The target was an Mth938-like domain-containing protein, possibly a single domain of a longer chain. The site was a largely acidic surface of helices, loops and strands, with a few arginines and leucines among its carboxylates. The binder was an antibody Fv.

Target sequence: MAGGGRPPRVEAYGFGEIVIDGRRYTSDVIIRPDGVLADWWRKEGHKLHLEDLDKALEAEPEVLVIGTGYSGLMKVPEEVQEALRERGLEVVVESTRRAWRTYNQLVDKGRRVVAAFHLTC

Starting design: VH: QVQLVQSGAEVRKPGASTKVSCKASGYTATTYAMHWVRQAPGQGLEWMGIIYLKTASPTYAQKLQGRVTMTRDTSTSTVYMELSSLRSEDTAVYYCARQPRMNPPSNRALAYWGQGTLVTVSS VL: QSVLTQPSSVSGTPGQRVTISCSGSSSGIGYRRINWYQQLPGTAPKLLIYGNNSRPSGVPDRFSGSKSGTSASLAISGLQSEDEADYYCAAFSVLKMSVVFGGGTKLTVL

Backbone model:
């Protein structure tokens, strides 16, 4: 885990793949200011649980951007979103086709952003 | 200016409970959480827990889980901390403390502190 | 249990610069932001520094904070007799929704 560098930037996204700082990933990812965590695994494949976000929250984000998949089919229950807001986070939930651009925009504004992206459905 | 006024000093016997109040006044609309921190005589600060004022959702220090309860009354802008099964080592000054409105709120800085409530547990 | 380690005491003379360290494991400090509190004798703690290096309104600029890796530092320049107090570092965990305080440092002004 590298420290002191600039946050990762997403270069491209398509169904099942994402390019971040010149590297291609084919599994779900968590993007943190200090690096990319590949192979993000969830307790239920189509439903986000708060426990799925431990590695994201460990990075102490100001904003959490959740990508719900290419077609937006991963459910993010309102109770999970409220629990995140209670922790002081701004929460953005979008399909991953939109979420990666939102992530880049927030990083460009100097926000401390963590993204959790589902890459397929 | 936000002011936090706590209830007065208490003396309790071992095994009893104590309930300390913390009333907020002034600019209270900017705060979503209240912390409780205690300090035994001659010792450092020990975090006890946090309660979110919007949802009344508490999180307690692991060491105190099962003995502490934090609640709120929005109509009076008051939060409460109740500690049960008191022991002599629970003798301490109990502080409420709250975060100012800050950006980003993830810093959780405790900018406003109550005056403290001495709770003495003696047989 | 504190995972943040501070020296038990430091001292200095008026006008000097002193530093107070706060260190921990990567799990104790990690990416967490460090806040500093001043506690004058017989009083409630007062926020001195937040977010590693930010001063709230009303705190003189002779107080400064920094963080590097698993270590944070509070610096006091132009030391004054009224700076004699206990100083605590603290970290908040977004993941655990909890605060950990360092053990405290007694600053004596000689």
């Amino acid at each position: 885990m590298a420290g002191g560098g600039r946050p990762p930037r997403v270069e491209a996204y398509g169904f099942g793949e994402i390019v971040i700082d010149g590297r291609r990933y084919t599994s779900d990812v968590i993007i943190r200011p200090d690096g990319v965590l590949a192979d993000w695994w969830r307790k239920e494949g189509h439903k986000l649980h708060l426990e799925d976000l431990d590695k994201a929250l460990e990075a102490e984000p100001e904003v959490l951007v959740i990508g719900t998949g290419y077609s937006g089919l991963m459910k993010v229950p309102e109770e999970v979103q409220e629990a995140l807001r209670e922790r002081g986070l701004e929460v953005v939930v979008e399909s991953t086709r939109r979420a990666w651009r939102t992530y880049n925009q927030l990083v460009d504004k100097g926000r401390r952003v963590v993204a959790a992206f589902h890459l397929t459905c | 200016q936000v002011q936090l006024v706590q209830s007065g000093a208490e003396v309790r016997k071992p095994g009893a409970s104590t309930k300390v109040s913390c009333k907020a006044s002034g600019y209270t609309a900017t705060t979503y959480a209240m912390h409780w921190v205690r300090q035994a005589p001659g010792q450092g600060l020990e975090w006890m827990g946090i309660i979110y004022l919007k949802t009344a959702s508490p999180t307690y220090a692991q060491k105190l889980q099962g003995r502490v309860t934090m609640t709120r009354d929005t109509s009076t802008s008051t939060v409460y901390m109740e500690l049960s099964s008191l022991r002599s080592e629970d003798t301490a000054v109990y502080y409420c403390a709250r975060q100012p409105r800050m950006n980003p709120p993830s810093n959780r800085a405790l900018a406003y502190w109550g005056q403290g409530t001495l709770v003495t547990v003696s047989s | 249990q504190s995972v943040l380690t501070q020296p038990s005491s430091v001292s200095g003379t008026p006008g000097q610069r002193v530093t107070i360290s706060c260190s921990g494991s990567s799990s104790g400090i990690g990416y967490r932001r460090i806040n500093w509190y001043q506690q004058l004798p017989g009083t409630a703690p007062k926020l001195l520094i937040y977010g590693n290096n930010s001063r709230p309104s009303g705190v003189p600029d002779r107080f400064s904070g920094s963080k590097s890796g698993t270590s944070a530092s509070l610096a006091i320049s132009g030391l004054q007799s009224e700076d004699e107090a206990d100083y605590y570092c603290a970290a908040f965990s977004v993941l655990k929704m909890s605060v950990v305080f360092g053990g405290g440092t007694k600053l004596t002004v000689l």

All structures and binding outcomes described here were computed rather than measured. The prefixes H: and L: mark the antibody's heavy and light chains, each numbered sequentially, and unprefixed residues belong to the target. Each design was made from the current lead, initially the starting design, and compared with it.

## Design 1: L:Ser93 and L:Leu95

In CDR-L3, L:serine 93 was mutated to threonine and L:leucine 95 to serine. The serine had grazed Glu60, while the leucine lay against Asp54 and Leu57 and hydrogen-bonded to Arg87 through its backbone. Predicted affinity was lower, and both mutations were dropped. The complex could not be modelled reliably, but losing the leucine's nonpolar surface was a plausible cause.

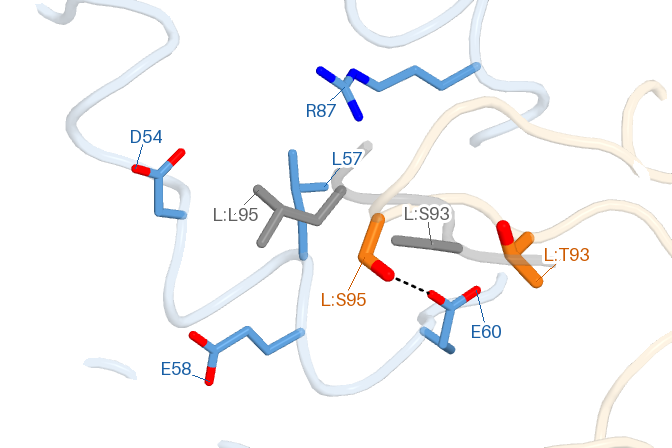
L:Leu95 to serine and L:Ser93 to threonine near Asp54, Leu57, Glu60 and Arg87, with old side chains gray, new ones orange and target residues blue. In every panel, a dashed line is a polar contact in that particular model; the text follows the consensus of the predictions, so the two can differ.

## Design 2: H:Ser57 and L:Tyr31

H:serine 57, which brushed Glu86 from CDR-H2, became aspartate, and L:tyrosine 31, which rested on Asp34 from CDR-L1, became phenylalanine. The design scored below the lead and was set aside. The phenylalanine touched Asp34, Ala59, Glu60 and Arg112, but the aspartate made no lasting contact. Repulsion from Glu86 or loss of the tyrosine hydroxyl may have outweighed the broader packing.

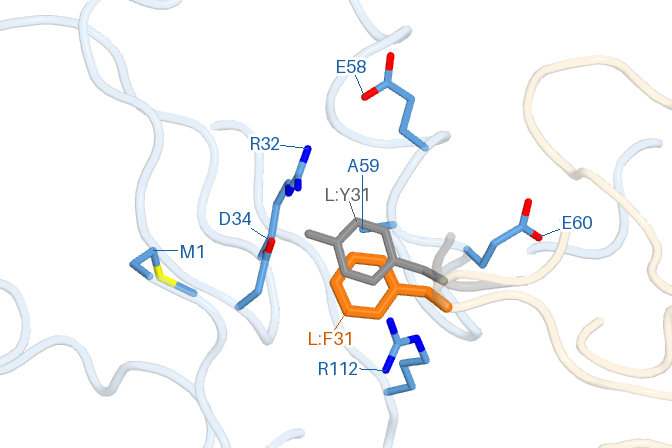
L:Tyr31 to phenylalanine, with Asp34, Ala59, Glu60 and Arg112.

## Design 3: H:Tyr52 and L:Tyr31

H:tyrosine 52 was changed to tryptophan and L:tyrosine 31 to histidine. The first, in CDR-H2, had leaned on Glu86 and hydrogen-bonded to its backbone, and the second had met Asp34. The modelled interaction got weaker, so the lead stood. No trustworthy pose emerged to show whether the bulkier tryptophan or the smaller histidine was responsible.

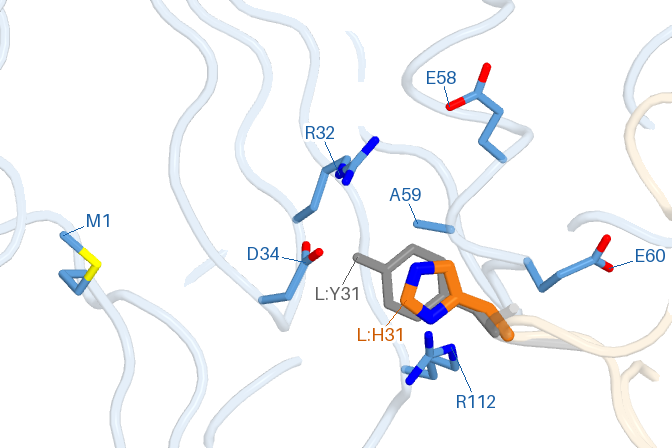
L:Tyr31 to histidine, near the target's Arg32, Asp34 and Glu60.

## Design 4: L:Ser93 and L:Met97

L:serine 93, at the edge of Glu60, became histidine, and L:methionine 97, lying against Arg87 in CDR-L3, became glutamate. Predicted affinity was about the same, and neither mutation was kept. The histidine still only skimmed Glu60. The glutamate stayed against Arg87 and formed a salt bridge with it, while H:Pro105 reached Leu89. Exposed ion pairs often barely repay the cost of shedding water, which may have been the case here.

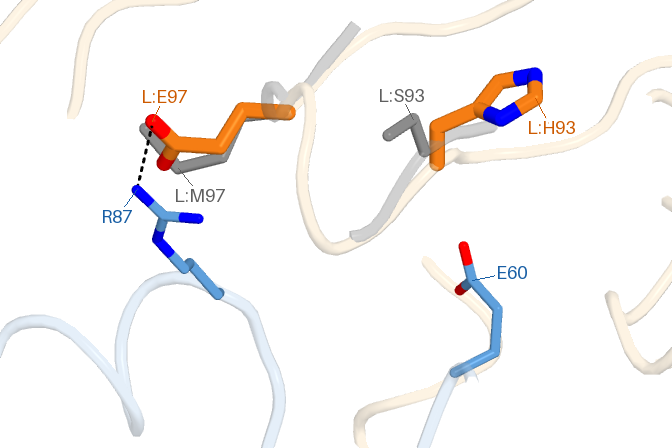
L:Met97 to glutamate and L:Ser93 to histidine, with Glu60 and Arg87.

## Design 5: H:Thr55 and H:Pro105

H:threonine 55 was mutated to histidine and H:proline 105 to threonine. From CDR-H2, the old threonine had both touched and hydrogen-bonded to Glu86, and the CDR-H3 proline had sat on Gly88. The design came out roughly level in the prediction, leaving the lead unchanged. The histidine kept the hydrogen bond without the packing, and the new threonine had no steady partner. The lost contacts apparently contributed little.

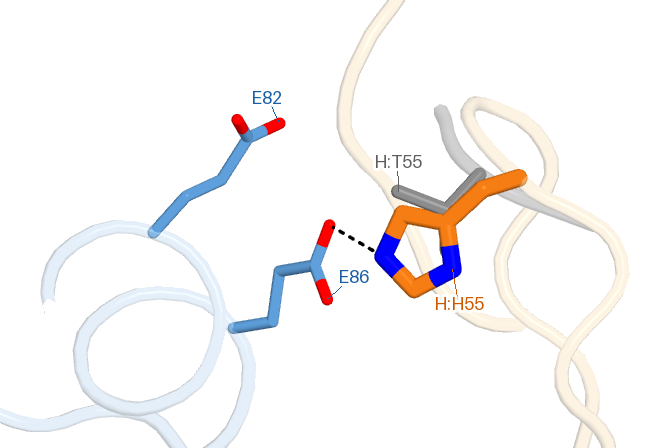
H:Thr55 to histidine near Glu82 and Glu86, with the old binder superimposed on the new pose.

## Design 6: H:Pro104 and L:Val94

H:proline 104, which grazed Glu62 from CDR-H3, became tyrosine, and L:valine 94 became glutamate. This CDR-L3 valine had nestled among Leu57, Glu60 and Arg87, its backbone hydrogen-bonded to the latter two. Predicted affinity was far lower, and the pair was discarded. The pose was uncertain, but a carboxylate beside Leu57 and Glu60 would probably have been both poorly solvated and repelled. Replacing the proline could also have disturbed CDR-H3.

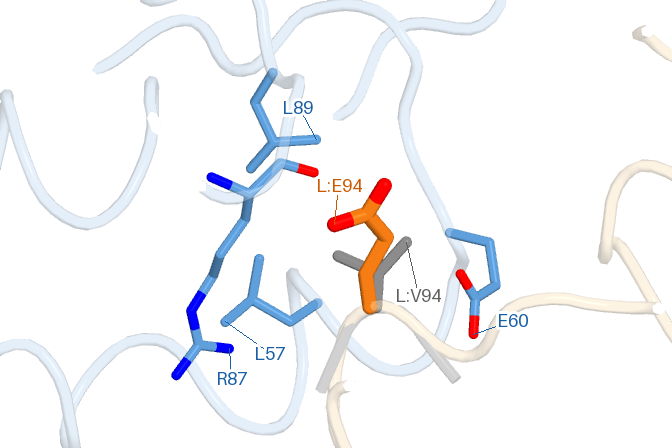
L:Val94 to glutamate, among Leu57, Glu60, Arg87 and Leu89.

## Design 7: H:Lys54 and L:Ser93

H:lysine 54, a CDR-H2 residue salt-bridged to Glu82, was changed to serine, and L:serine 93, lightly touching Glu60, to leucine. The design scored far below the lead and went no further. It gave no dependable structure. Removing a positive charge facing an acidic surface may have hurt, as may placing a branched, nonpolar side chain near Glu60.

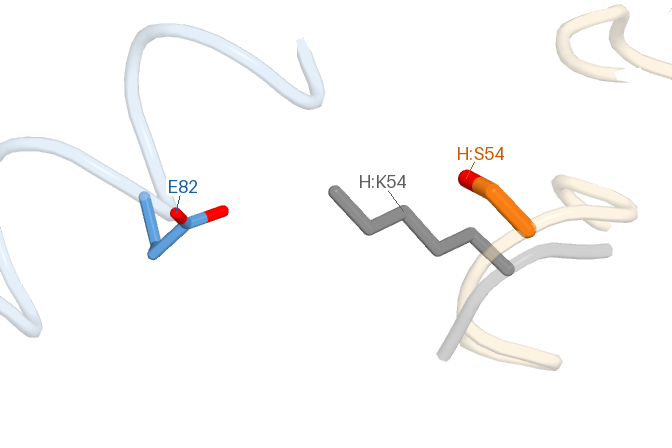
H:Lys54 to serine, beside Glu82.

## Design 8: H:Pro105 and L:Val94

H:proline 105, resting on Gly88, became glycine, and L:valine 94, set among Leu57, Glu60 and Arg87, became leucine. The modelled interaction got stronger, and this design became the current lead.

The leucine kept the backbone hydrogen bonds and lay against Glu60, Pro61 and Arg87, while the glycine only brushed Glu62 and Gly88. H:Pro104 now met Glu90, and L:Tyr31 reached Ala59. The longer nonpolar side chain may have filled its hollow better, or the glycine may have let CDR-H3 settle differently.

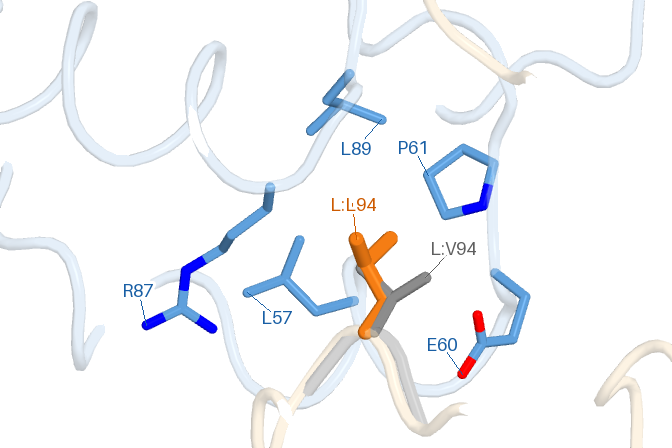
L:Val94 to leucine, with Leu57, Glu60, Pro61, Arg87 and Leu89.

## Design 9: H:Tyr52 and L:Leu94

H:tyrosine 52 and L:leucine 94 were each mutated to phenylalanine. The tyrosine had contacted Glu86 and hydrogen-bonded to its backbone, and the leucine had fitted against Glu60, Pro61 and Arg87. The design came out far behind in the prediction and was not kept. Its placement on the target was unreliable. A rigid ring may have been too large for the hollow at L:94, although the missing hydroxyl at H:52 could also have mattered.

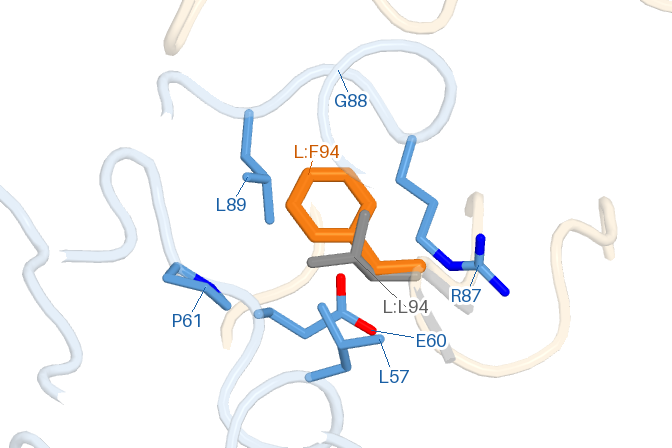
L:Leu94 to phenylalanine, among Leu57, Glu60, Pro61, Arg87 and Leu89.

## Design 10: H:Leu53 and L:Gly30

H:leucine 53 in CDR-H2 became threonine, and L:glycine 30 in CDR-L1 became valine. Neither had been in steady contact with the target. Predicted affinity was higher, and both mutations were carried forward in a new lead.

The new residues also stayed clear of the target. H:Tyr52 moved its hydrogen bond from the Glu86 backbone to Glu82, and L:Met97 gained contact with Glu86 while H:Thr55 lost its packing there. These shifts did not clearly explain the gain, which may have come indirectly from loop shape.

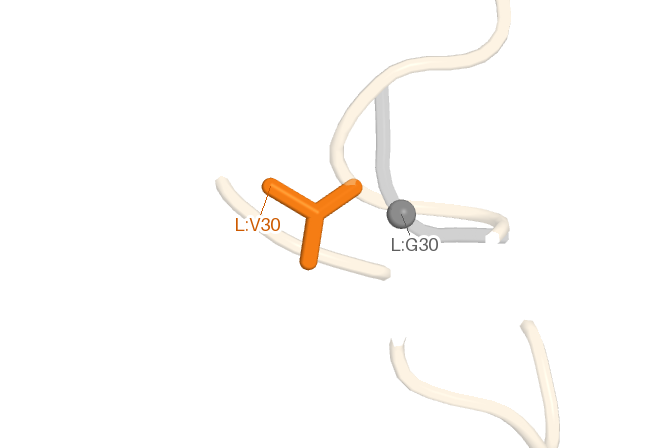
L:Gly30 to valine, with no target residue close enough to be drawn.

## Design 11: H:Met102 and H:Arg108

In CDR-H3, H:methionine 102 was changed to proline and H:arginine 108 to valine. In the current lead, the methionine lay on Glu86, and the arginine rested against Arg87 and hydrogen-bonded to the Glu86 backbone. The design scored below the lead, which was retained.

Neither replacement held a contact. H:Tyr52 and H:Lys54 also lost interactions with Glu82, and H:Ser57 lost a hydrogen bond to Glu86. The shorter side chains probably could not reach the target, loosening the neighboring loop as well.

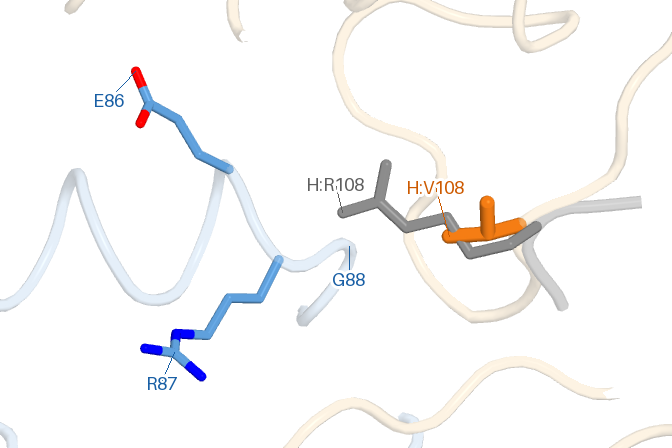
H:Arg108 to valine, near Glu86, Arg87 and Gly88.

## Design 12: H:Arg108 and L:Leu95

H:arginine 108, hydrogen-bonded to the Glu86 backbone, became phenylalanine, and L:leucine 95, covering Asp54 and Leu57, became glycine. The modelled interaction got much weaker, and both mutations were rejected. No convincing pose was found. Phenylalanine cannot donate a side-chain hydrogen bond and glycine has no side chain to bury, so each chain may have lost an anchor.

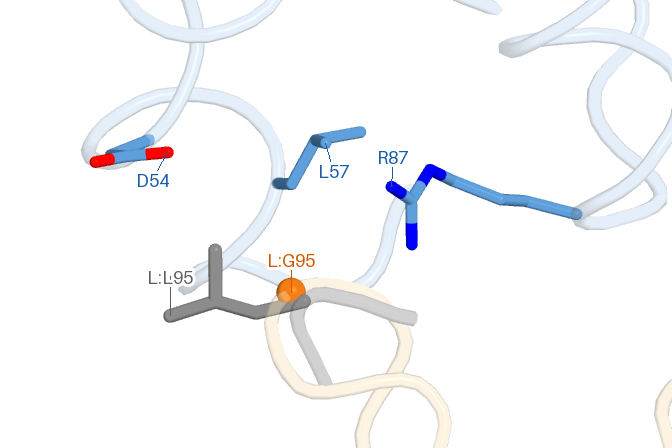
L:Leu95 to glycine, with Asp54, Leu57 and Arg87.

## Design 13: L:Tyr31 and L:Leu95

L:tyrosine 31 and L:leucine 95 were each mutated to methionine. By now the tyrosine hydrogen-bonded to the target's Arg32 and Asp34 and spread over Asp34, Glu58, Ala59 and Glu60. The leucine still covered Asp54 and Leu57. Predicted affinity was far lower, so the lead stayed.

L:Met31 touched only Asp34 and Ala59, without hydrogen bonds. L:Met95 kept Asp54 and the backbone bond to Arg87 but lost Leu57. Flexible methionine seemed a poor substitute for the hydroxyl-bearing ring, the branched leucine, or both.

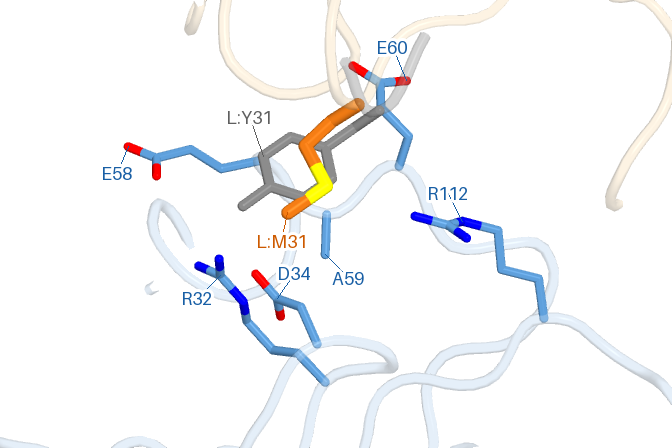
L:Tyr31 to methionine, with the target's Arg32, Asp34, Glu58, Ala59 and Glu60.

## Design 14: H:Tyr52 and H:Gln99

H:tyrosine 52, which lay on Glu86 and hydrogen-bonded to Glu82, became phenylalanine. H:glutamine 99, a CDR-H3 residue without a steady target partner, became methionine. The design came out ahead in the prediction and took the lead.

The phenylalanine stayed on Glu86, and the methionine made no lasting contact. H:Arg108 gained a hydrogen bond to the Gly88 backbone. Meanwhile H:Lys54 lost its packing against Glu82, H:Ser57 its bond to Glu86, and L:Arg32 a salt bridge with Glu60. The contacts alone did not account for the gain. The hydroxyl at H:52 appeared dispensable in this background, which cast more suspicion on L:Phe94 in design 9.

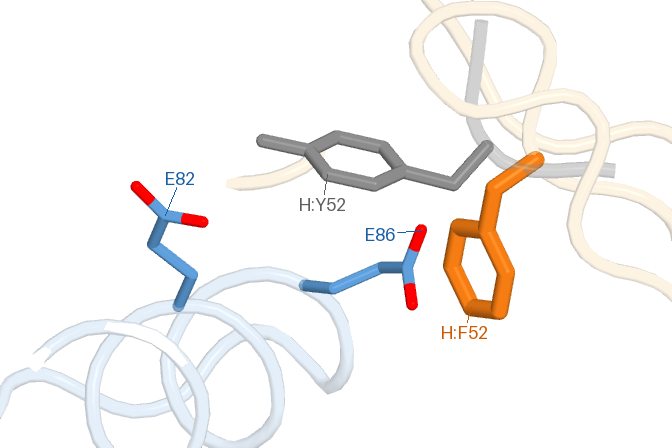
H:Tyr52 to phenylalanine, with Glu82 and Glu86.

## What the predictions favored

Design 14 was the best overall, with a confidently modelled interface and predicted affinity far higher than the starting design's. It carried H:Phe52, H:Thr53, H:Met99, H:Gly105, L:Val30 and L:Leu94. These mutations arrived in pairs, so none could be credited alone.

Final design: VH: QVQLVQSGAEVRKPGASTKVSCKASGYTATTYAMHWVRQAPGQGLEWMGIIFTKTASPTYAQKLQGRVTMTRDTSTSTVYMELSSLRSEDTAVYYCARMPRMNPGSNRALAYWGQGTLVTVSS VL: QSVLTQPSSVSGTPGQRVTISCSGSSSGIVYRRINWYQQLPGTAPKLLIYGNNSRPSGVPDRFSGSKSGTSASLAISGLQSEDEADYYCAAFSLLKMSVVFGGGTKLTVL

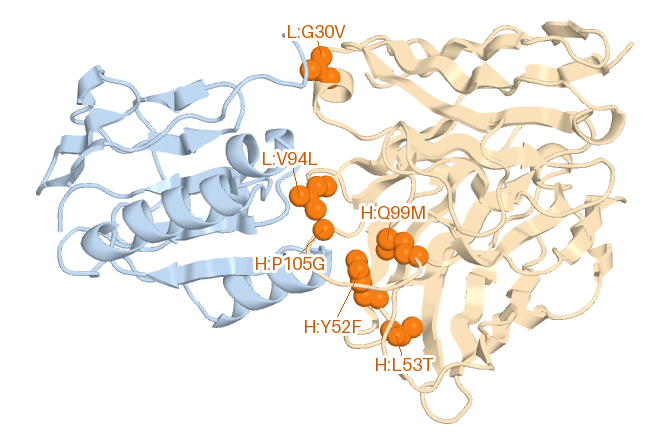
The whole final complex, with the target pale blue, the binder pale orange and side chains that differ from the start shown as orange spheres.

Although the site was acidic, the predictions favored branched, nonpolar side chains in CDR-L3. L:Leu94 sat among Leu57, Glu60, Pro61, Arg87 and Leu89, L:Leu95 covered Asp54 and Leu57, and their backbones supplied hydrogen bonds. L:Tyr31 offered both a ring and a hydroxyl to the patch around Asp34. On the heavy chain, the predictions favored a phenyl ring at H:52 and a hydrogen-bonding side chain at H:55, both against Glu86, and a long donor, H:Arg108, reaching the backbone of Arg87 and Gly88.

An added salt bridge to Arg87 brought no evident predicted benefit. With the caution that every mutation had a partner, the predictions argued against glutamate or phenylalanine at L:94, tryptophan at H:52, aspartate at H:57, serine at H:54, and the replacements tried for L:Tyr31, L:Leu95 and H:Arg108.